Designing a minibinder for a Novosphingobium GST C-terminal domain-containing protein

The target was a glutathione S-transferase (GST) C-terminal domain-containing protein from an unclassified Novosphingobium.

Target sequence, possibly one domain of the protein: MLDHDGTIITHTTVINEYLEDAFPDAQPADAPLRPRDPVGAARMRYWNKFIDEHVMNYVSMHGWHRMVGVIARNIESGDFEKLLETIPLPDQRKKWATARSGFSEADLVNATAKIEYALDKIEKQLGETKWLAGGTYTLADINFYAHCGAMVERMFPEMEVAKRAPRLCEWRDRVAARPAVAEALKSEDRTAPGLRVWSGEVR

Starting binder, 76 residues: FFKYALEYLKKVEADSDIDKDEVQQLLDSLAAVGYDIDAEFFGEVDRQIRRAERENDAEEALRKIIRYLERIVEEQ

Modelled complex:
């Protein structure tokens, strides 16, 4: 049985902590990715939780609707029932069935609104601080960049993210321009601190 | 999920008329679903999407993700 609500969040956090432990020399000693002070650490953890629970859940619903819906409708009804019987987790079975029948317009409109709200909240924060959790680059910036980089802008062109959230776009460019991040993007087939965190990759 | 995703992506790869932007949006949807299912899968798909954006080559990202899925399905 898979309990992914707590586990998935923990896995992302565990991967981020592993990368900090594995590559300590890649980080400035006076600007650690995990703030040493309790308030700074709490800010970082707030944004990690916000991204994992409130942004990606709604982006994921659209992914299920758009992609899995097509797959599920192309499976014959008898074969689809057999597929559902092979899926052990009830919430996964329900997502497959909902994707096949179609997510309701009300649910999709609400998911879009939640994503828009998240963009506005992040934009407001970046008007007050250079990085998501404050004045220094933290694991929160890495986590958000890895999950929500250009994906939201490409999936939702109607939101006009460049106009709606210009500071978010500037922030995205700042993250990409960091030396360790830029090197990781060039060396896509190599393990690098930024690349592992961004992809959630553990080989 | 992985078996059916693999079959679907192979059909997309074989479709010579599909444009680059449609491939990119499909891969974004795949990553969004993967986030809900499997962190390692999400991470690999996201990594290939970022490389494709940098190199403007969504078709190569699609091919690499297909190879990755083939390994996953084979191991099952």
């Amino acid at each position: 049985m898979l309990d992914h609500d707590g586990t998935i969040i923990t896995h992302t956090t565990v991967i981020n902590e592993y990368l900090e432990d594995a590559f300590p020399d890649a980080q400035p000693a006076d600007a650690p990715l995990r703030p040493r002070d309790p308030v700074g650490a709490a800010r970082m953890r707030y944004w990690n939780k916000f991204i994992d629970e409130h942004v990606m859940n709604y982006v994921s619903m659209h992914g299920w609707h758009r992609m899995v819906g097509v797959i599920a409708r192309n499976i014959e009804s008898g074969d689809f029932e057999k597929l559902l019987e092979t899926i052990p987790l009830p919430d996964q079975r329900k997502k497959w069935a909902t994707a096949r029948s179609g997510f309701s317009e009300a649910d999709l409109v609400n998911a879009t609104a939640k994503i828009e709200y998240a963009l506005d909240k992040i934009e407001k924060q970046l008007g007050e601080t250079k990085w998501l959790a404050g004045g220094t680059y933290t694991l929160a910036d890495i986590n958000f960049y890895a999950h929500c980089g250009a994906m939201v802008e490409r999936m939702f062109p109607e939101m006009e993210v460049a106009k709606r959230a210009p500071r978010l776009c500037e922030w995205r460019d700042r993250v990409a321009a960091r030396p360790a991040v830029a090197e990781a993007l060039k060396s896509e087939d190599r393990t690098a601190p930024g690349l592992r965190v961004w992809s959630g990759e553990v080989r | 999920f992985f078996k059916y995703a693999l079959e679907y992506l192979k059909k997309v790869e074989a479709d010579s008329d599909i444009d680059k932007d449609e491939v990119q949006q499909l891969l974004d949807s795949l990553a969004a679903v993967g986030y809900d299912i499997d962190a390692e899968f999400f991470g690999e798909v996201d990594r290939q999407i970022r490389r494709a954006e940098r190199e403007n080559d969504a078709e190569e990202a699609l091919r690499k993700i297909i190879r990755y899925l083939e390994r996953i399905v084979e191991e099952q």

The site was mostly helical, with a largely nonpolar stretch from Met56 to Ile71 and, nearby, Trp96, Met151, Arg154 and Met155. The binder's second helix lay across it, flanked by the first and third. All structures and effects on binding described here came from computation, with no experiment behind them. Each variant was built from the best binder so far, the working design, and compared with it.

1. Binding was evaluated for Ser29Pro/Phe42Leu, which was predicted to hurt it. Binder Ser29, in helix 2, had grazed the target around Met67, and Phe42, in helix 3, had rested against target His147. The variant could not be placed reliably. Proline may have disrupted the helix, but the two mutations were not separated.

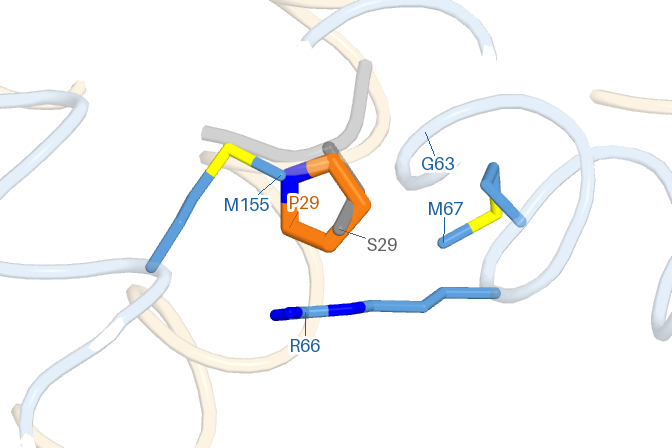
Ser29Pro near target Gly63, Arg66, Met67 and Met155, with the old side chain gray, the new one orange and target residues blue. Here and below, any dashes link polar atoms that lie close in one sampled model; the description keeps to bonds found in a majority of the models.

2. Predicted binding with Ala32Val worsened. In helix 2, the alanine had nestled against target Val59 and Met155, its backbone hydrogen-bonded to Ser60. With valine, the model settled on no trustworthy arrangement, suggesting too little room for a branched side chain.

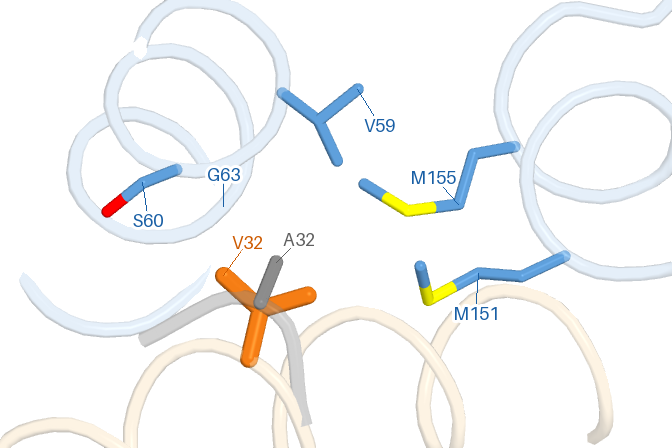
Ala32Val beside target Val59, Ser60 and Met155.

3. In modelled binding, the Arg51Glu variant was essentially unchanged. This helix 3 charge reversal removed a salt bridge to target Glu188, and binder Arg50 also lost its contacts with target Tyr145 and Leu185. These interactions apparently contributed little.

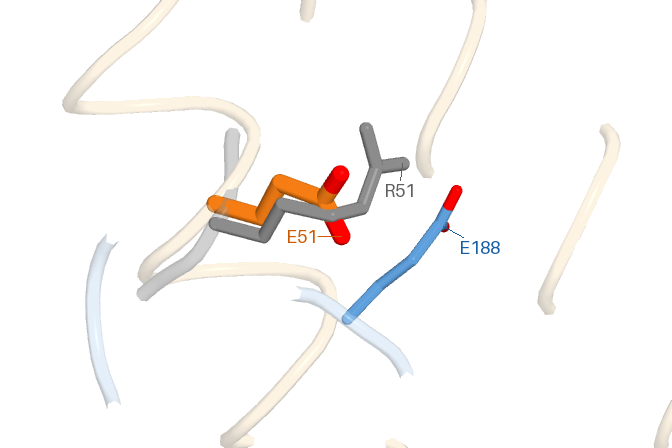
Arg51Glu with target Glu188.

4. The Ser29Ile/Glu44His variant gained predicted affinity and became the working design. Where serine had only brushed target Gly63, Arg66, Met67 and Met155, isoleucine fitted against them, although binder Tyr8 lost contact with target Val70. Position 44, in helix 3, had no consistent target contact before or after. Added nonpolar burial at 29 was a plausible explanation, but neither mutation was tested alone.

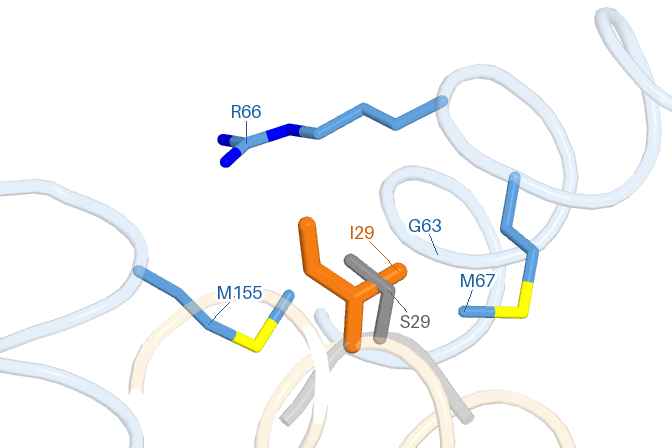
Ser29Ile among target Gly63, Arg66, Met67 and Met155.

5. Asp28Met lowered the binder's expected affinity. The helix 2 aspartate had lain against target Met151, Arg154 and Met155, forming a salt bridge with the arginine. Methionine touched Ala150, Met151 and Arg154 but could not pair with the charge. A new hydrogen bond from binder Gln24 to Arg154 apparently did not compensate.

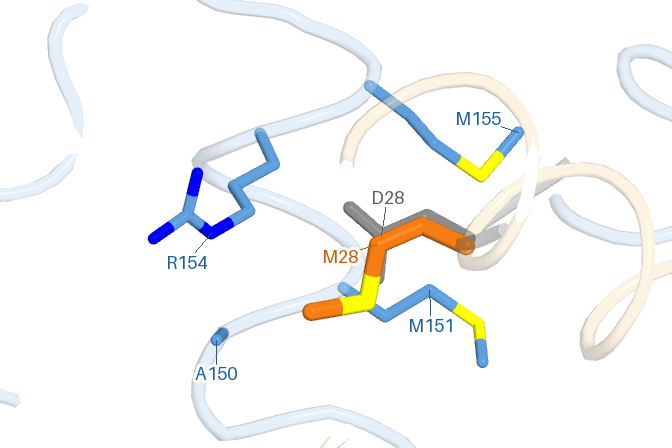
Asp28Met near target Ala150, Met151, Arg154 and Met155.

6. Asp28Ile was evaluated and hurt predicted binding. Isoleucine stayed against target Arg154 and Met155 but gave up the salt bridge and the Met151 contact, while binder Glu55 came near the similarly charged target Glu188. Two differently shaped nonpolar replacements had now fallen short, pointing to the value of the aspartate's charge.

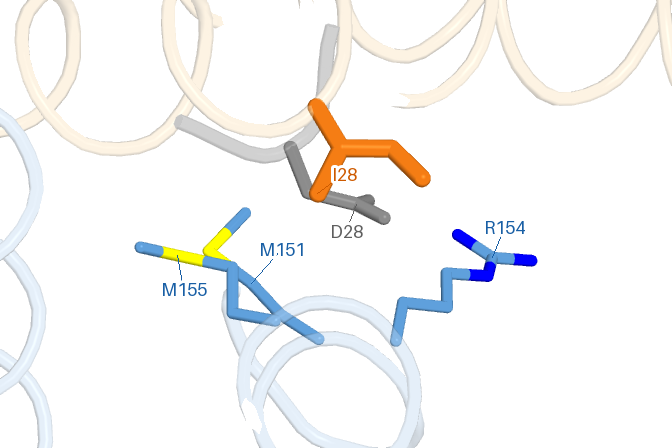
Asp28Ile near target Met151, Arg154 and Met155.

7. With Phe1Met, computed binding improved, and the mutation was carried forward. Both side chains at this N-terminal loop position leaned on target Trp96, but the binder shifted. Its Tyr8 regained target Val70, its Tyr4 left Ile71, and its Tyr35 and Asp36 lost hydrogen bonds to Asp52 and Trp64, respectively. A flexible chain may have allowed better seating than a rigid ring, though the contacts alone did not explain the gain.

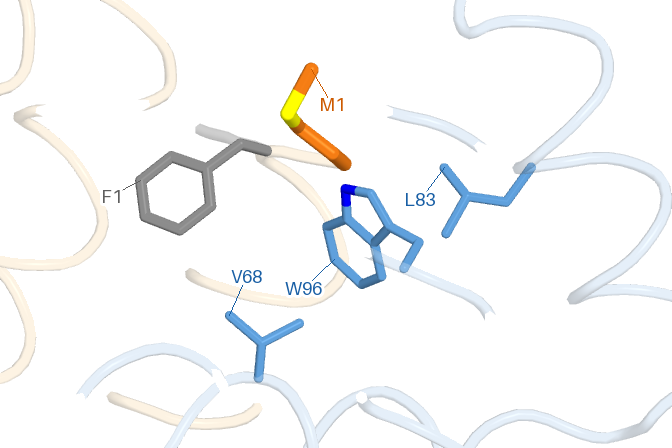
Phe1Met near target Val68, Leu83 and Trp96.

8. The Tyr35Phe variant was about unchanged in predicted binding and was not adopted. In a shifted pose, this helix 2 ring still met target Met56 and His147 and also touched Asp52. The tyrosine had not been hydrogen-bonded to Asp52 in the working design, which may explain why its hydroxyl was dispensable.

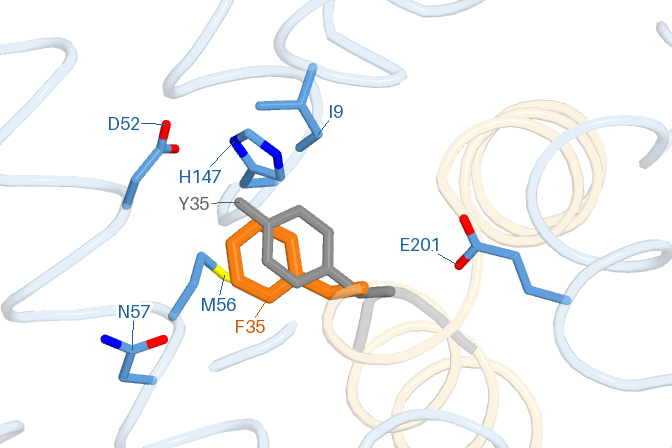
Tyr35Phe beside target Asp52, Met56 and His147.

9. The Val33Asn variant lost a great deal of predicted affinity. Valine, in helix 2, had sat against target Gly63, Trp64 and Val68. Asparagine instead touched Gly63 and Met67 and hydrogen-bonded to the Trp64 backbone; the binder moved, and its Leu26 came away from Met67. Burying a polar amide on this nonpolar surface probably cost more than the hydrogen bond returned.

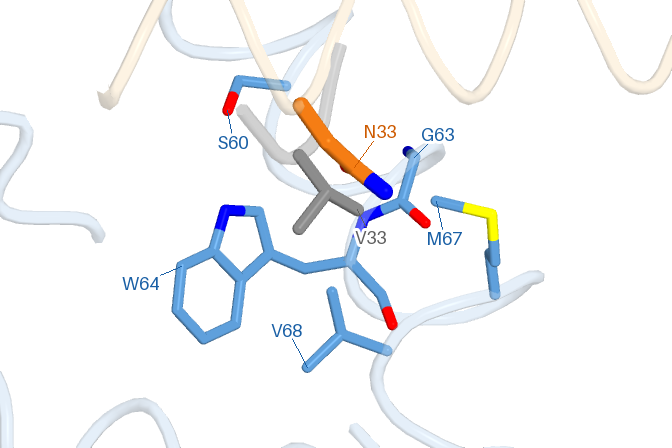
Val33Asn among target Gly63, Trp64, Met67 and Val68.

10. Ala39Pro neither raised nor lowered expected affinity appreciably and was set aside. In the loop before helix 3, alanine had skimmed target Thr7, and proline similarly skimmed His11. The binder shifted and its Asp36 regained a hydrogen bond to target Trp64, without evident benefit.

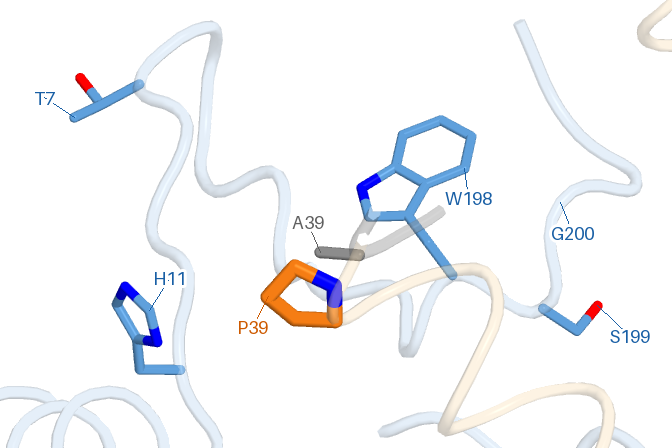
Ala39Pro near target Thr7 and His11.

11. Binding was evaluated for Met1Phe/Ile29Ser, which hurt it greatly in the prediction. Phenylalanine contacted target Val68 and Trp96, while serine again made only glancing contact with the patch around Met67. Hydrogen bonds to target Asp52 and Trp64 returned in a shifted pose but did not rescue the design. The loss was consistent with variants 4 and 7, although it could not be divided between the two reversions.

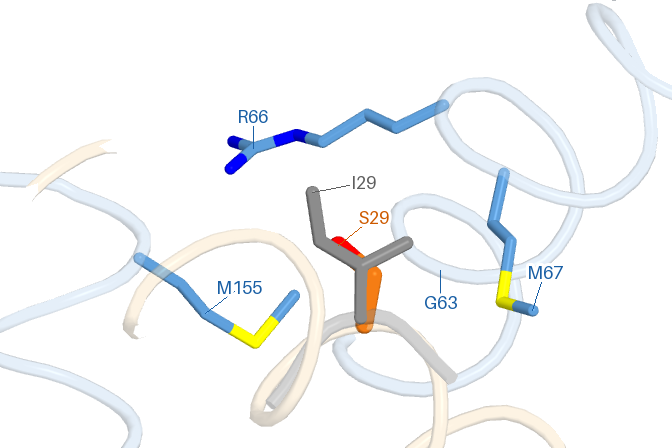
Ile29Ser among target Gly63, Arg66, Met67 and Met155.

12. Modelled binding with Met1Tyr worsened sharply. Tyrosine kept the contact with target Trp96 and added Met67, but the binder shifted, and its Tyr8 and Leu26 lost their hold on target Val70 and Met67, respectively. As with phenylalanine, an aromatic ring here seemed to interfere with seating elsewhere.

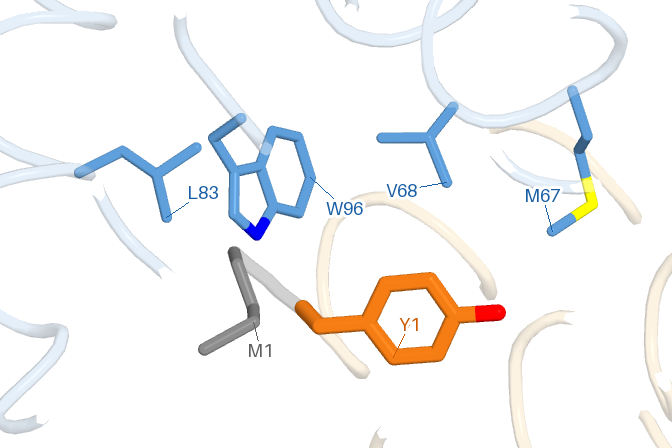
Met1Tyr near target Met67, Val68 and Trp96.

13. The Met1Gln variant was roughly unchanged in predicted binding, so methionine stayed. Glutamine left target Trp96 and only brushed Leu83 and Ile87, while binder Tyr35 regained its hydrogen bond to target Asp52 as the pose moved. Avoiding a bulky ring at position 1 therefore seemed more important than touching Trp96.

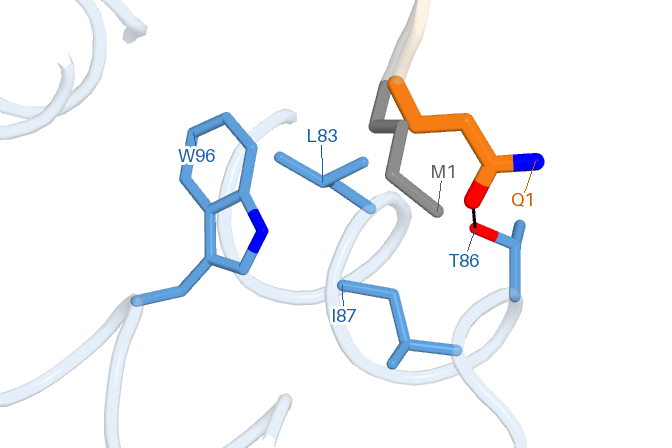
Met1Gln near target Leu83, Ile87 and Trp96.

14. The Asp28Leu/Phe41Asn variant lost much of its expected affinity, and no dependable bound structure emerged. Leucine removed the charge that had paired with target Arg154. Binder Phe41, in helix 3, had made no lasting target contact but might have supported the binder's own fold. Either mutation, or both, could have been responsible.

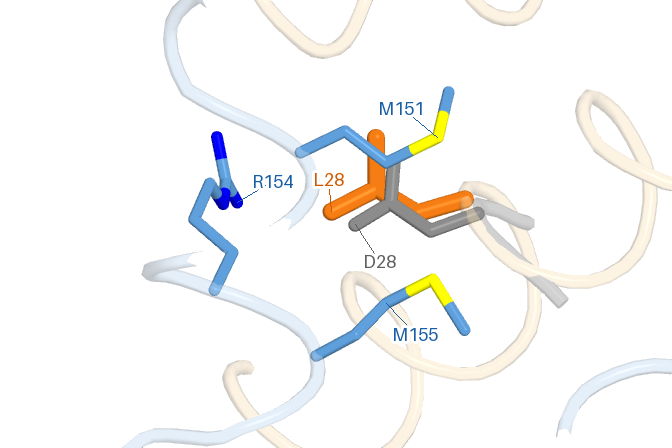
Asp28Leu near target Met151, Arg154 and Met155.

15. Arg50Thr left predicted affinity about level and was not retained. The helix 3 arginine had hydrogen-bonded to the backbone of target Ala146, whereas the shorter threonine just reached Leu185. Binder Asp36 regained its bond to target Trp64. As in variant 3, this part of helix 3 appeared to matter little.

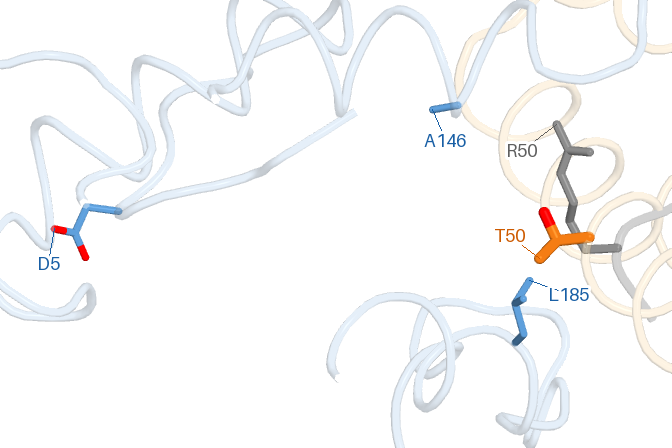
Arg50Thr near target Ala146 and Leu185.

16. Arg54Asn was evaluated and neither helped nor hurt computed binding, so the working design stood. Despite a shift in pose, asparagine preserved this helix 3 position's contact with target Leu185 and the hydrogen bond to its backbone, while losing Lys186. Arginine's length and charge seemed unnecessary.

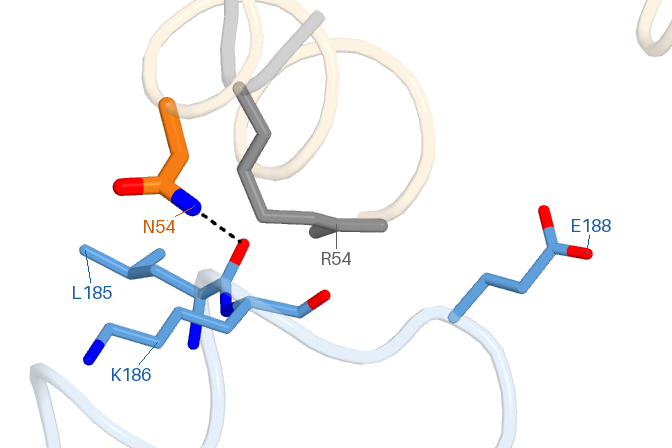
Arg54Asn beside target Leu185, Lys186 and Glu188.

17. Predicted binding with Glu40Pro improved, and the mutation was kept. Neither residue engaged the target consistently. Elsewhere, the backbone of binder Val33 gained a hydrogen bond to target Trp64, and Tyr35 touched and hydrogen-bonded to target Asp52, while binder Asp36 and Ile37 lost contacts with Gln92 and Trp64, respectively. Proline often suits the start of a helix, and here it may have steadied the junction with helix 3, an indirect effect the contacts could not establish.

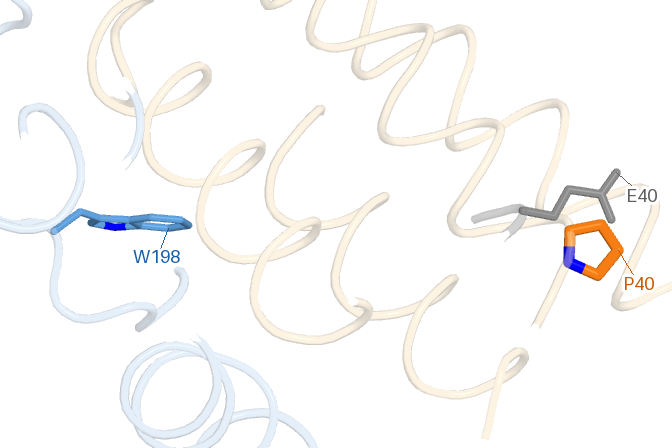
Glu40Pro with target Trp198.

The best design overall carried Phe1Met/Ser29Ile/Glu40Pro/Glu44His. It was predicted to bind far better than the starting binder, with a confidently modelled interface.

Final sequence: MFKYALEYLKKVEADSDIDKDEVQQLLDILAAVGYDIDAPFFGHVDRQIRRAERENDAEEALRKIIRYLERIVEEQ

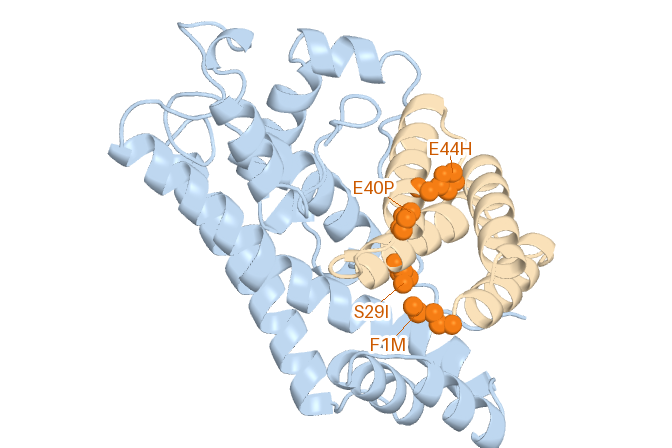
The final complex, with the target pale blue, the binder pale orange and side chains that differ from the start shown as orange spheres.

The predictions favored an interface carried by binder helix 2: aspartate at 28 to pair with target Arg154, a small alanine at 32 against Val59 and Met155, and nonpolar valine at 33 against Trp64 and Val68. Isoleucine at 29 probably helped by covering the Met67 patch, and either tyrosine or phenylalanine served at 35. Binder Tyr4, Tyr8, Leu26 and Leu30 added nonpolar contact but were never varied. Position 1 favored a flexible side chain, methionine or glutamine, and position 40 favored proline, while the arginines at 50, 51 and 54 were individually replaceable. The changes to avoid, according to the predictions, were an aromatic ring at 1, a nonpolar residue at 28, added bulk at 32, a polar amide at 33 and, less certainly, proline at 29.